A nanobody against a Corynebacterium CAT RNA binding domain-containing protein

The target is a CAT RNA binding domain-containing protein from Corynebacterium, possibly represented here by one domain. The site is a largely helical surface rich in aliphatic side chains.

Target sequence: MKIVRVLNNNVVLATRDDGGEVVLTGWGLGFGKKAGQPVDKSKVKQVFVPEHGRNVDNMGSLLASLDLDYVDLATNLVDGVAGALIPHPESATVIALADHIQMSIKGRA

Starting nanobody (VHH, 115 residues): EVQLVESGGGLVQAGESLRLSCAASGSISSIIASGWYRQPPGKQREGVAAIFTFGLPIYAESVKGRFAISKANAKNTVYLQMNSLRPEDTAVYYCKVASVKNQYWGQGTQVTVSS

Predicted structure:
Amino acid sequence: MKIVRVLNNNVVLATRDDGGEVVLTGWGLGFGKKAGQPVDKSKVKQVFVPEHGRNVDNMGSLLASLDLDYVDLATNLVDGVAGALIPHPESATVIALADHIQMSIKGRA
Amino acid sequence: EVQLVESGGGLVQAGESLRLSCAASGSISSIIASGWYRQPPGKQREGVAAIFTFGLPIYAESVKGRFAISKANAKNTVYLQMNSLRPEDTAVYYCKVASVKNQYWGQGTQVTVSS
């Protein structure tokens, strides 16, 4: 996979070998990186594939606005509650849940 | 301390309905996800239905159109309405509730559907 754009230190837009665009998250994944460079696969924590016809840049911007701890928490909650029902949860579900958790905690502070 | 108490199980005939309830007996700061699971005799536990705070309910294909999950946030209670019950729905039913920090399981309630 190659980097298309670095969104922040932890979030990059990348192209898979099949030409599909994805958003990758991971601690330090984007640090010191530039477009065109290979992705450090050892730092990739999650791969977010956009739904058909959806804007990958919008998904990337949403993920870049989120603390990865909340993205991890949302992933674990979706898997723990619905993993037996949906083996491959949609990226939109995880992102919406992470955003909801982050807004609930930060909105109280 | 949080405890989940399932109720509403029992013995019914095929085609009948049951409504399961899962009530939290302690204080949960915010429930963000809930689900119902079942363990049929001699089988592994399987998912039945799940609901998130903002999302539409998700159902196993085998119960879609017959079961409905819902919640009453003011009561910290999750429900499973089970209609058109079949003998293959026989199982111990468990609820699961998740907050930001913790996930909780109920103790289970037996549902038996005879022909």

Numbering runs sequentially along each chain, without an antibody scheme. However plausible they look, all structures and binding effects here are computed, not measured.

At the start, Ile32 in the binder's CDR1 rests on target Leu77 and Ile101, and Ala33 on target Val81. In CDR2, Phe52 covers target Val78, Val81, Ala82 and Leu97, Phe54 meets target His100, and Ile58 lies against target Leu85 and Ile86. In CDR3, Val100 touches target Ile101 and Lys96 hydrogen-bonds to the backbone of target Gly80. Framework Tyr37 leans on target Val81 and hydrogen-bonds to its backbone. Each mutant is made from, and compared with, the incumbent, the best design so far.

(1) Phe52 to Leu with Gln103 to Leu is disfavored by the calculation. Phe52 spans a hydrophobic patch, whereas Gln103 in CDR3 only grazes target Leu77. Loss of the broad ring is the likelier cause, but the substitutions are not separated and the mutant has no reliable pose.

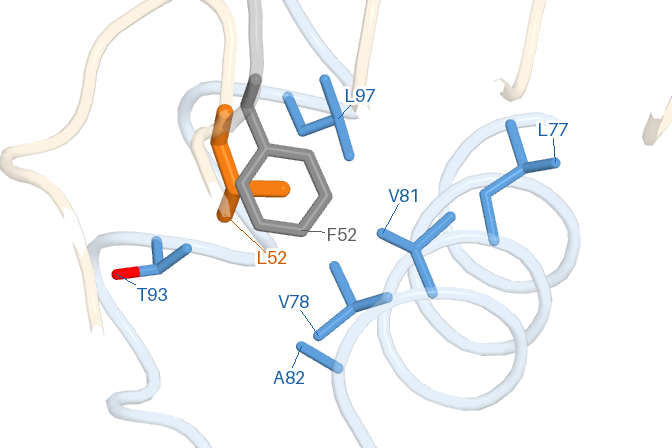
Phe52 to Leu near target Val78, Val81, Ala82 and Leu97, with the old side chain gray, the new one orange and target residues blue. These views use one predicted model apiece and draw its polar contacts as dashes; a bond that most other predictions lack is treated as absent in the text.

(2) Ala50 to Arg with Thr53 to Asn makes binding less likely, by the model. In CDR2, Ala50 lightly touches target Val81, Ala82 and Leu85, and Thr53 brushes target His100. The mutant cannot be placed confidently; a long, charged arginine may suit these nonpolar surroundings poorly.

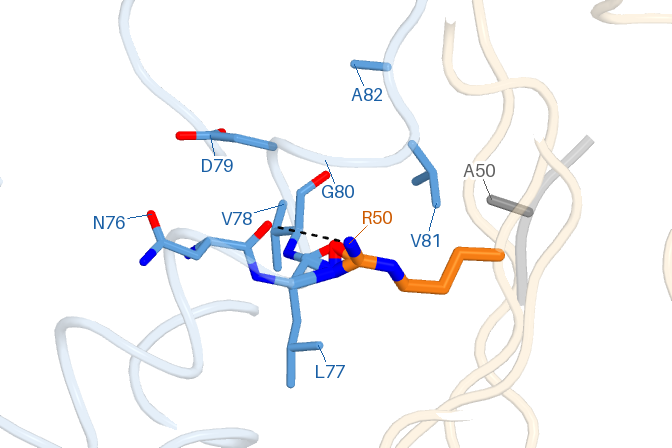
Ala50 to Arg near target Gly80, Val81 and Ala82.

(3) Ser30 to Ile with Ile32 to Leu is favored by the calculation and becomes the incumbent. Position 30 makes no lasting target contact with either side chain, while Leu32 keeps target Leu77 and Ile101. Leucine's branching may fit them better, though this pair cannot assign credit. Binder Phe52 loses its contact with target Val81.

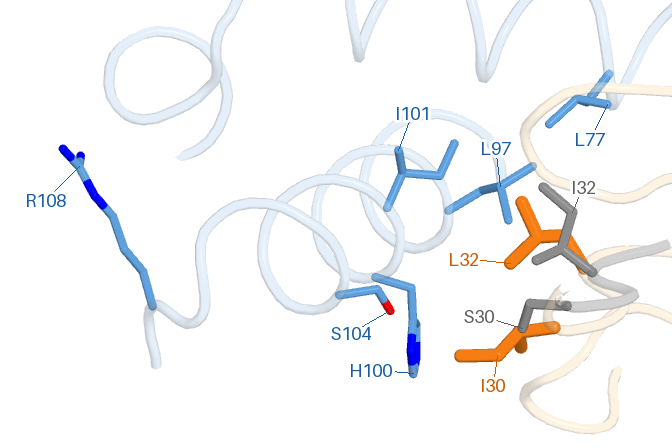
Ile32 to Leu and Ser30 to Ile, with target Leu77, His100 and Ile101.

(4) Leu32 to His with Gly35 to Lys is disfavored. Histidine puts a polar ring where leucine meets target Leu77 and Ile101, and lysine adds bulk and charge where glycine skims target Val81. Either could upset CDR1 packing, but no dependable pose shows which.

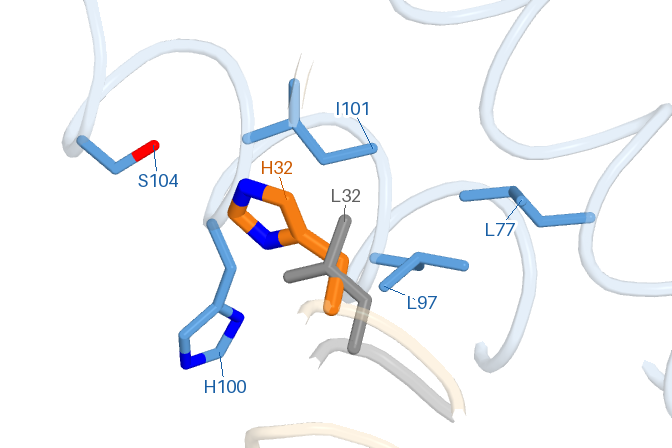
Leu32 to His near target Leu77, Leu97 and Ile101.

(5) Phe54 to Trp gives a mutant less likely to bind, by the model. In the incumbent, Phe54 lies against target Ala96, Leu97 and His100. The larger indole may not fit there, although the mutant's placement is too uncertain to show a clash.

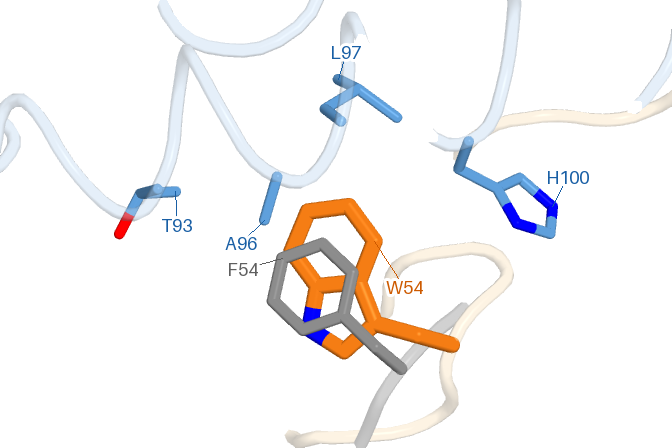
Phe54 to Trp near target Ala96, Leu97 and His100.

(6) Thr53 to Ile is favored by the calculation and is carried forward. Both side chains rest on target His100. Isoleucine keeps threonine's beta branch but trades the hydroxyl for hydrocarbon, which probably offers the histidine ring a better surface with little added bulk.

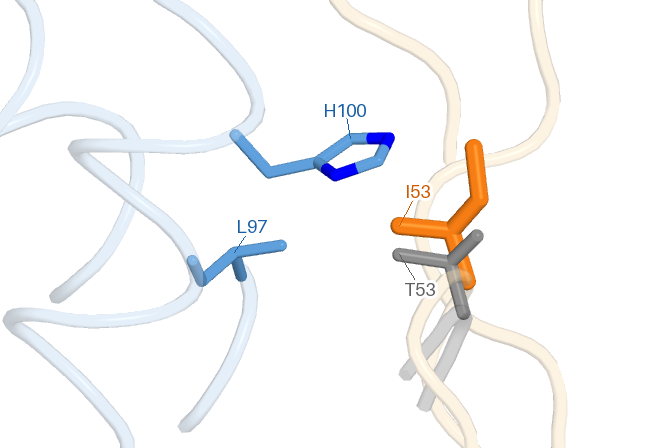
Thr53 to Ile beside target Leu97 and His100.

(7) Ser34 to Asp with Gly35 to Asp is strongly disfavored. Both original CDR1 residues sit just within reach of target Val81, and the mutant finds no convincing pose. Two adjacent carboxylates are probably costly to bury there, and might also disturb the nanobody's fold.

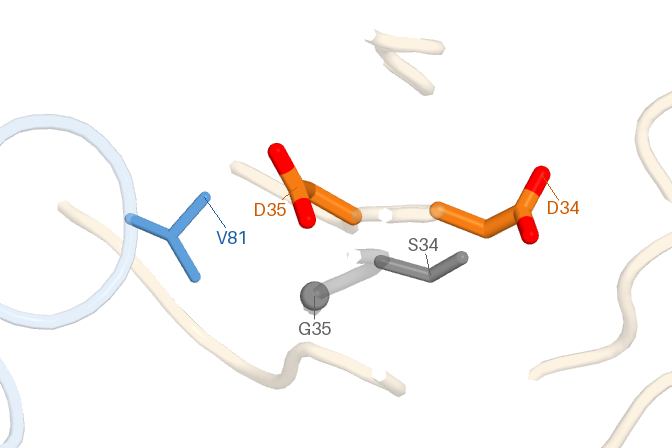
Ser34 to Asp and Gly35 to Asp, with target Val81.

(8) With Ala33 to Ser and Ile58 to Val, binding is far less likely, by the model. Serine adds a hydroxyl where alanine meets target Val81, and valine shortens the side chain that reaches target Leu85 and Ile86. Two hydrophobic contacts may suffer together, though the new geometry is unresolved.

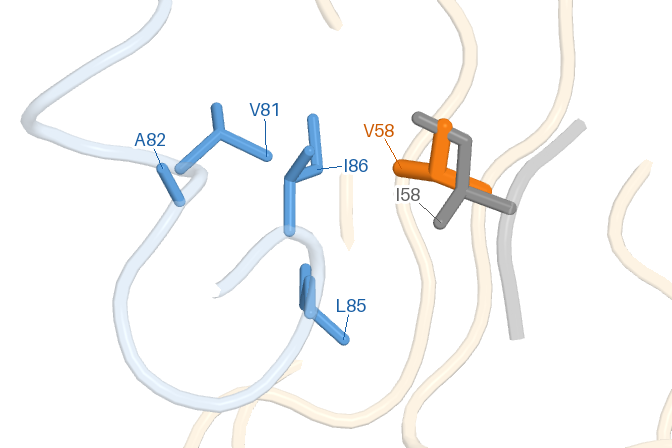
Ile58 to Val near target Leu85 and Ile86.

(9) Phe54 to Asn with Ile58 to Phe is favored, and both substitutions enter the incumbent. Position 54 moves from target Ala96 and Leu97 to His100, a reasonable neighbor for an amide. Phe58 keeps target Ile86 and exchanges Leu85 for Thr93. Elsewhere, binder Leu32 gains target Leu73 as binder Val100 loses it, and Phe52 trades target Thr93 for Leu77 and Ala82. The interface seems to resettle, and neither substitution can be credited alone.

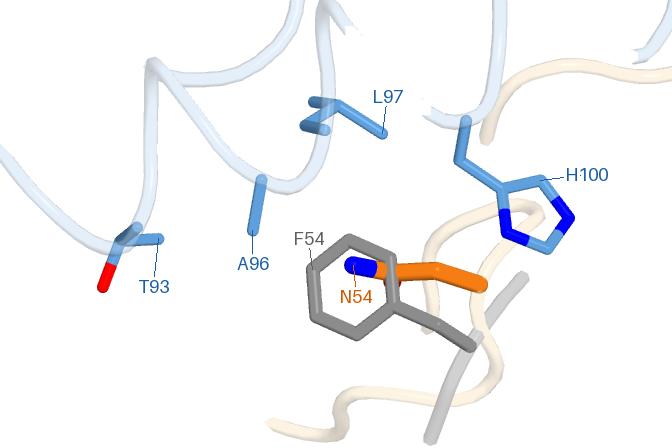
Phe54 to Asn near target Ala96, Leu97 and His100.

(10) Ala98 to Met is neither favored nor disfavored, so the incumbent stays. In CDR3, methionine settles against target Leu77 and Val81, which alanine hardly reaches, but binder Lys96 loses its hydrogen bond to target Gly80. The gain and loss may cancel.

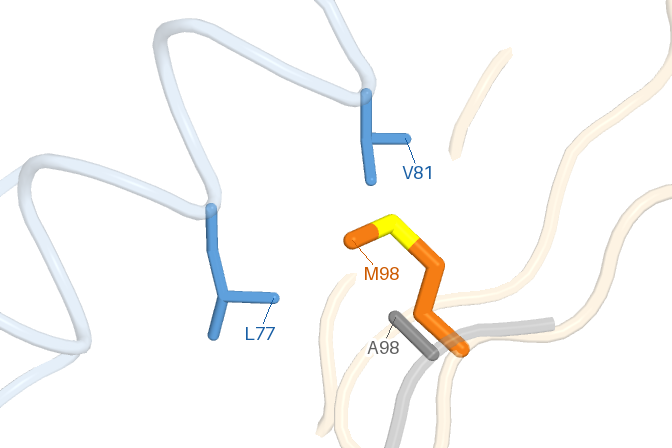
Ala98 to Met beside target Leu77 and Val81.

(11) Ile53 to Phe is disfavored by the calculation. The ring keeps target His100 and adds Ala96 and Leu97, while binder Ala98 gains target Leu77. However, binder Asn54 loses target His100, and Leu32 exchanges target Leu73 for Leu97. The larger residue may win its contacts at its neighbors' expense.

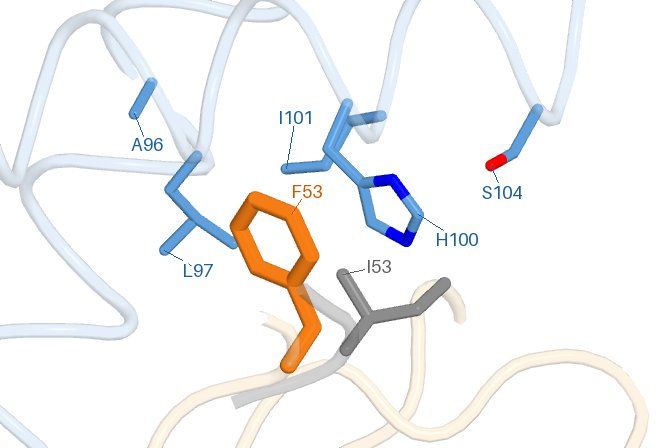
Ile53 to Phe near target Ala96, Leu97 and His100.

(12) Gly35 to Pro with Phe58 to Asn is less likely to bind, by the model. Where Phe58 lies on target Ile86 and Thr93, asparagine only skims target Leu85, Ile86 and Pro89. Proline loses glycine's light touch on target Val81, which also loses its packing with binder Ala33 and hydrogen bond with Tyr37. Binder Phe52 shifts from target Ala82 to Val81. Both backbone distortion and the missing ring could contribute.

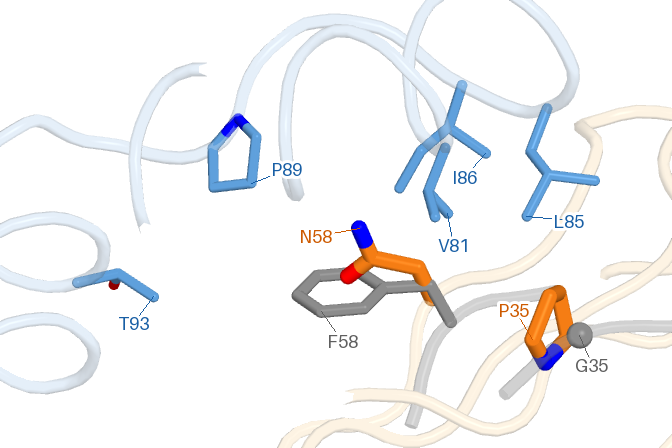
Phe58 to Asn and Gly35 to Pro, with target Val81, Ile86 and Thr93.

(13) Ser34 to Ala with Phe52 to Val is heavily disfavored. Position 34 remains in glancing contact with target Val81. Phe52 spans target Leu77, Val78, Ala82 and Leu97, but valine retains only Leu97. This loss of central packing is the probable cause, although it is not tested alone.

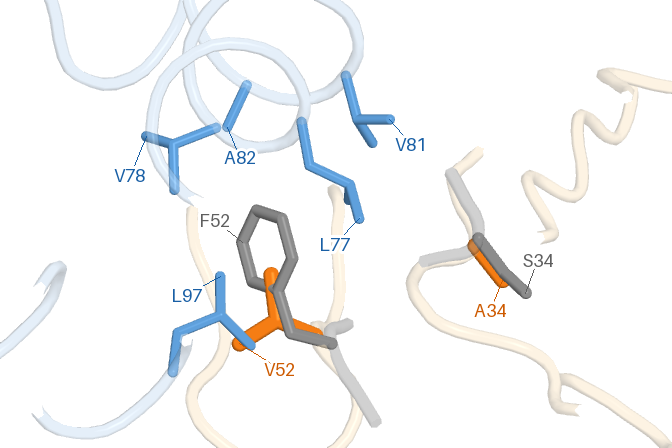
Phe52 to Val and Ser34 to Ala, with target Val78, Val81 and Leu97.

(14) Leu32 to Ile, a return to the starting residue, makes binding far less likely, by the model. Both isomers contact target Leu73, Leu77 and Ile101. Binder Val100 gains target Leu73 and Ile105, while Lys96 loses its bond to target Gly80. Side-chain shape appears to matter, but the contacts hardly explain so large an effect.

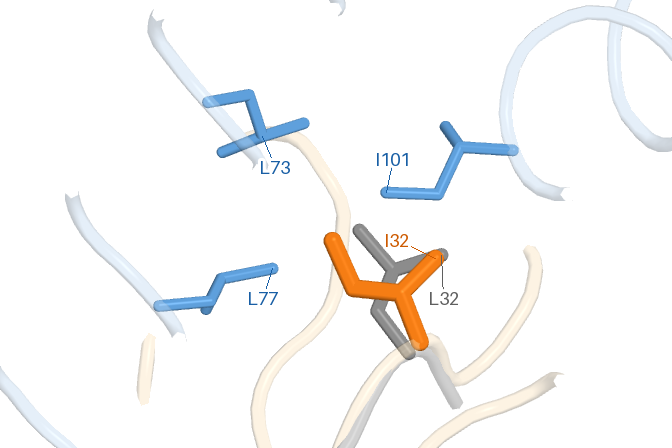
Leu32 to Ile among target Leu73, Leu77 and Ile101.

(15) Leu32 to Ile with Ile53 to Leu is strongly disfavored by the calculation. Position 32 keeps its partners, and Leu53 adds target Ile101 to His100. Binder Tyr37 gains a backbone hydrogen bond with target Gly80, and Val100 again reaches target Leu73 and Ile105. These gains do not explain the result; judging by the previous mutant, Ile32 could account for it.

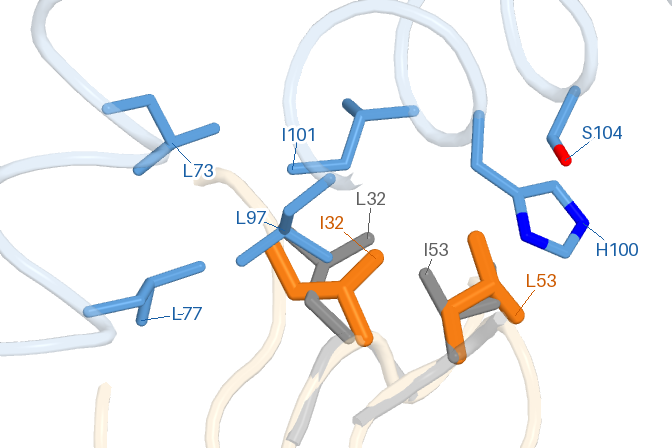
Leu32 to Ile and Ile53 to Leu, with target Leu77, His100 and Ile101.

(16) Val100 to Ser leaves binding about as likely, by the model, and is not kept. This CDR3 valine only brushes target Leu73 and Ile105, and serine still grazes Leu73. The position apparently contributes little.

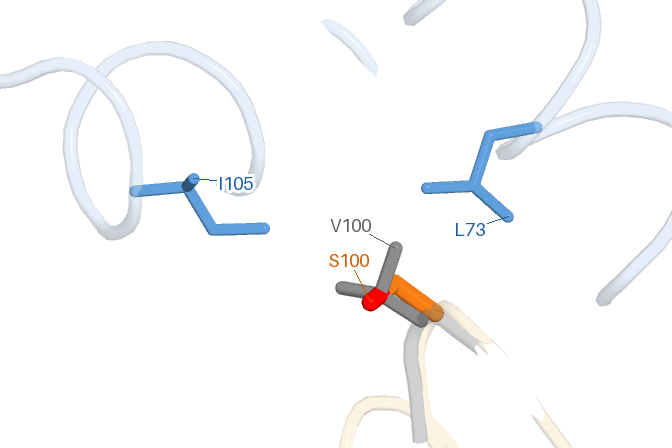
Val100 to Ser near target Leu73 and Ile105.

(17) Ser34 to Val is essentially neutral in the calculation, and serine stays. Either residue makes only marginal contact with target Val81. Binder Phe52 regains that same valine without evident benefit.

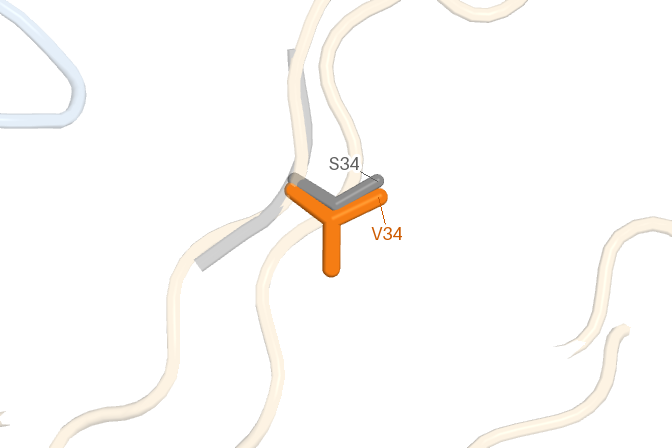
Ser34 to Val, with no target residue close enough to draw.

(18) Pro57 to Ala is favored by the calculation and is kept. Neither residue holds a steady target contact, but binder Phe52 gains target Val81. The same gain brings no benefit in the previous mutant, so contacts alone are an insufficient explanation. Removing proline's backbone constraint may let CDR2 settle better.

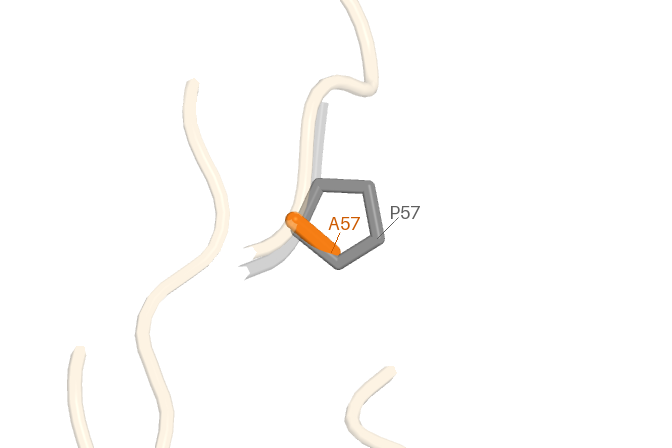
Pro57 to Ala, with no target residue near enough to show.

This last mutant is the best overall and, by the model, far more likely to bind than the start, with a moderately confident predicted interface. It carries Ser30 to Ile, Ile32 to Leu, Thr53 to Ile, Phe54 to Asn, Pro57 to Ala and Ile58 to Phe.

Final sequence: EVQLVESGGGLVQAGESLRLSCAASGSISIILASGWYRQPPGKQREGVAAIFINGLAFYAESVKGRFAISKANAKNTVYLQMNSLRPEDTAVYYCKVASVKNQYWGQGTQVTVSS

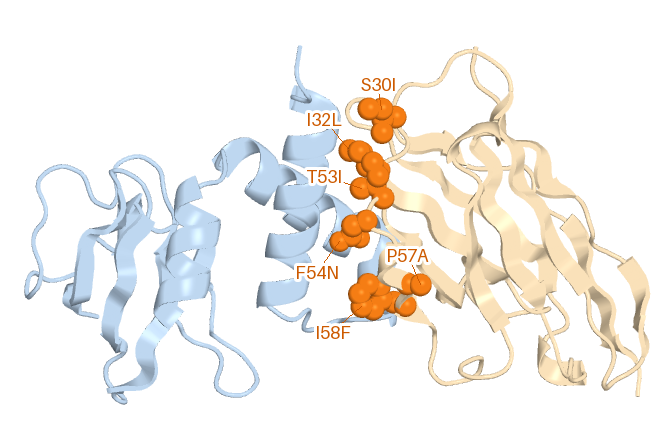
The final complex, with the target pale blue, the binder pale orange and side chains that differ from the start as orange spheres.

For this target, the predictions favor a closely shaped hydrophobic face. Its center is the binder's aromatic Phe52, over target Leu77, Val78, Val81, Ala82 and Leu97, together with leucine rather than isoleucine at 32, against target Leu73, Leu77 and Ile101. Compact, nonpolar Ile53 suits target His100. Asn54 and Phe58 are favored as a pair, the first by target Leu97 and His100, the second on target Ile86 and Thr93, and alanine is preferred to proline at 57. Small Ala33 and Ala50 meet target Val81 and Ala82, while binder Tyr37 and Lys96 hydrogen-bond to the target backbone at Val81 and Gly80.

The predictions argue against Phe at binder position 53 and Trp at 54. On the weaker evidence of paired substitutions, they also discourage shrinking 52 or 58, proline at 35, and added charge or polarity near target Val81. Extra contacts alone do not reliably improve predicted binding.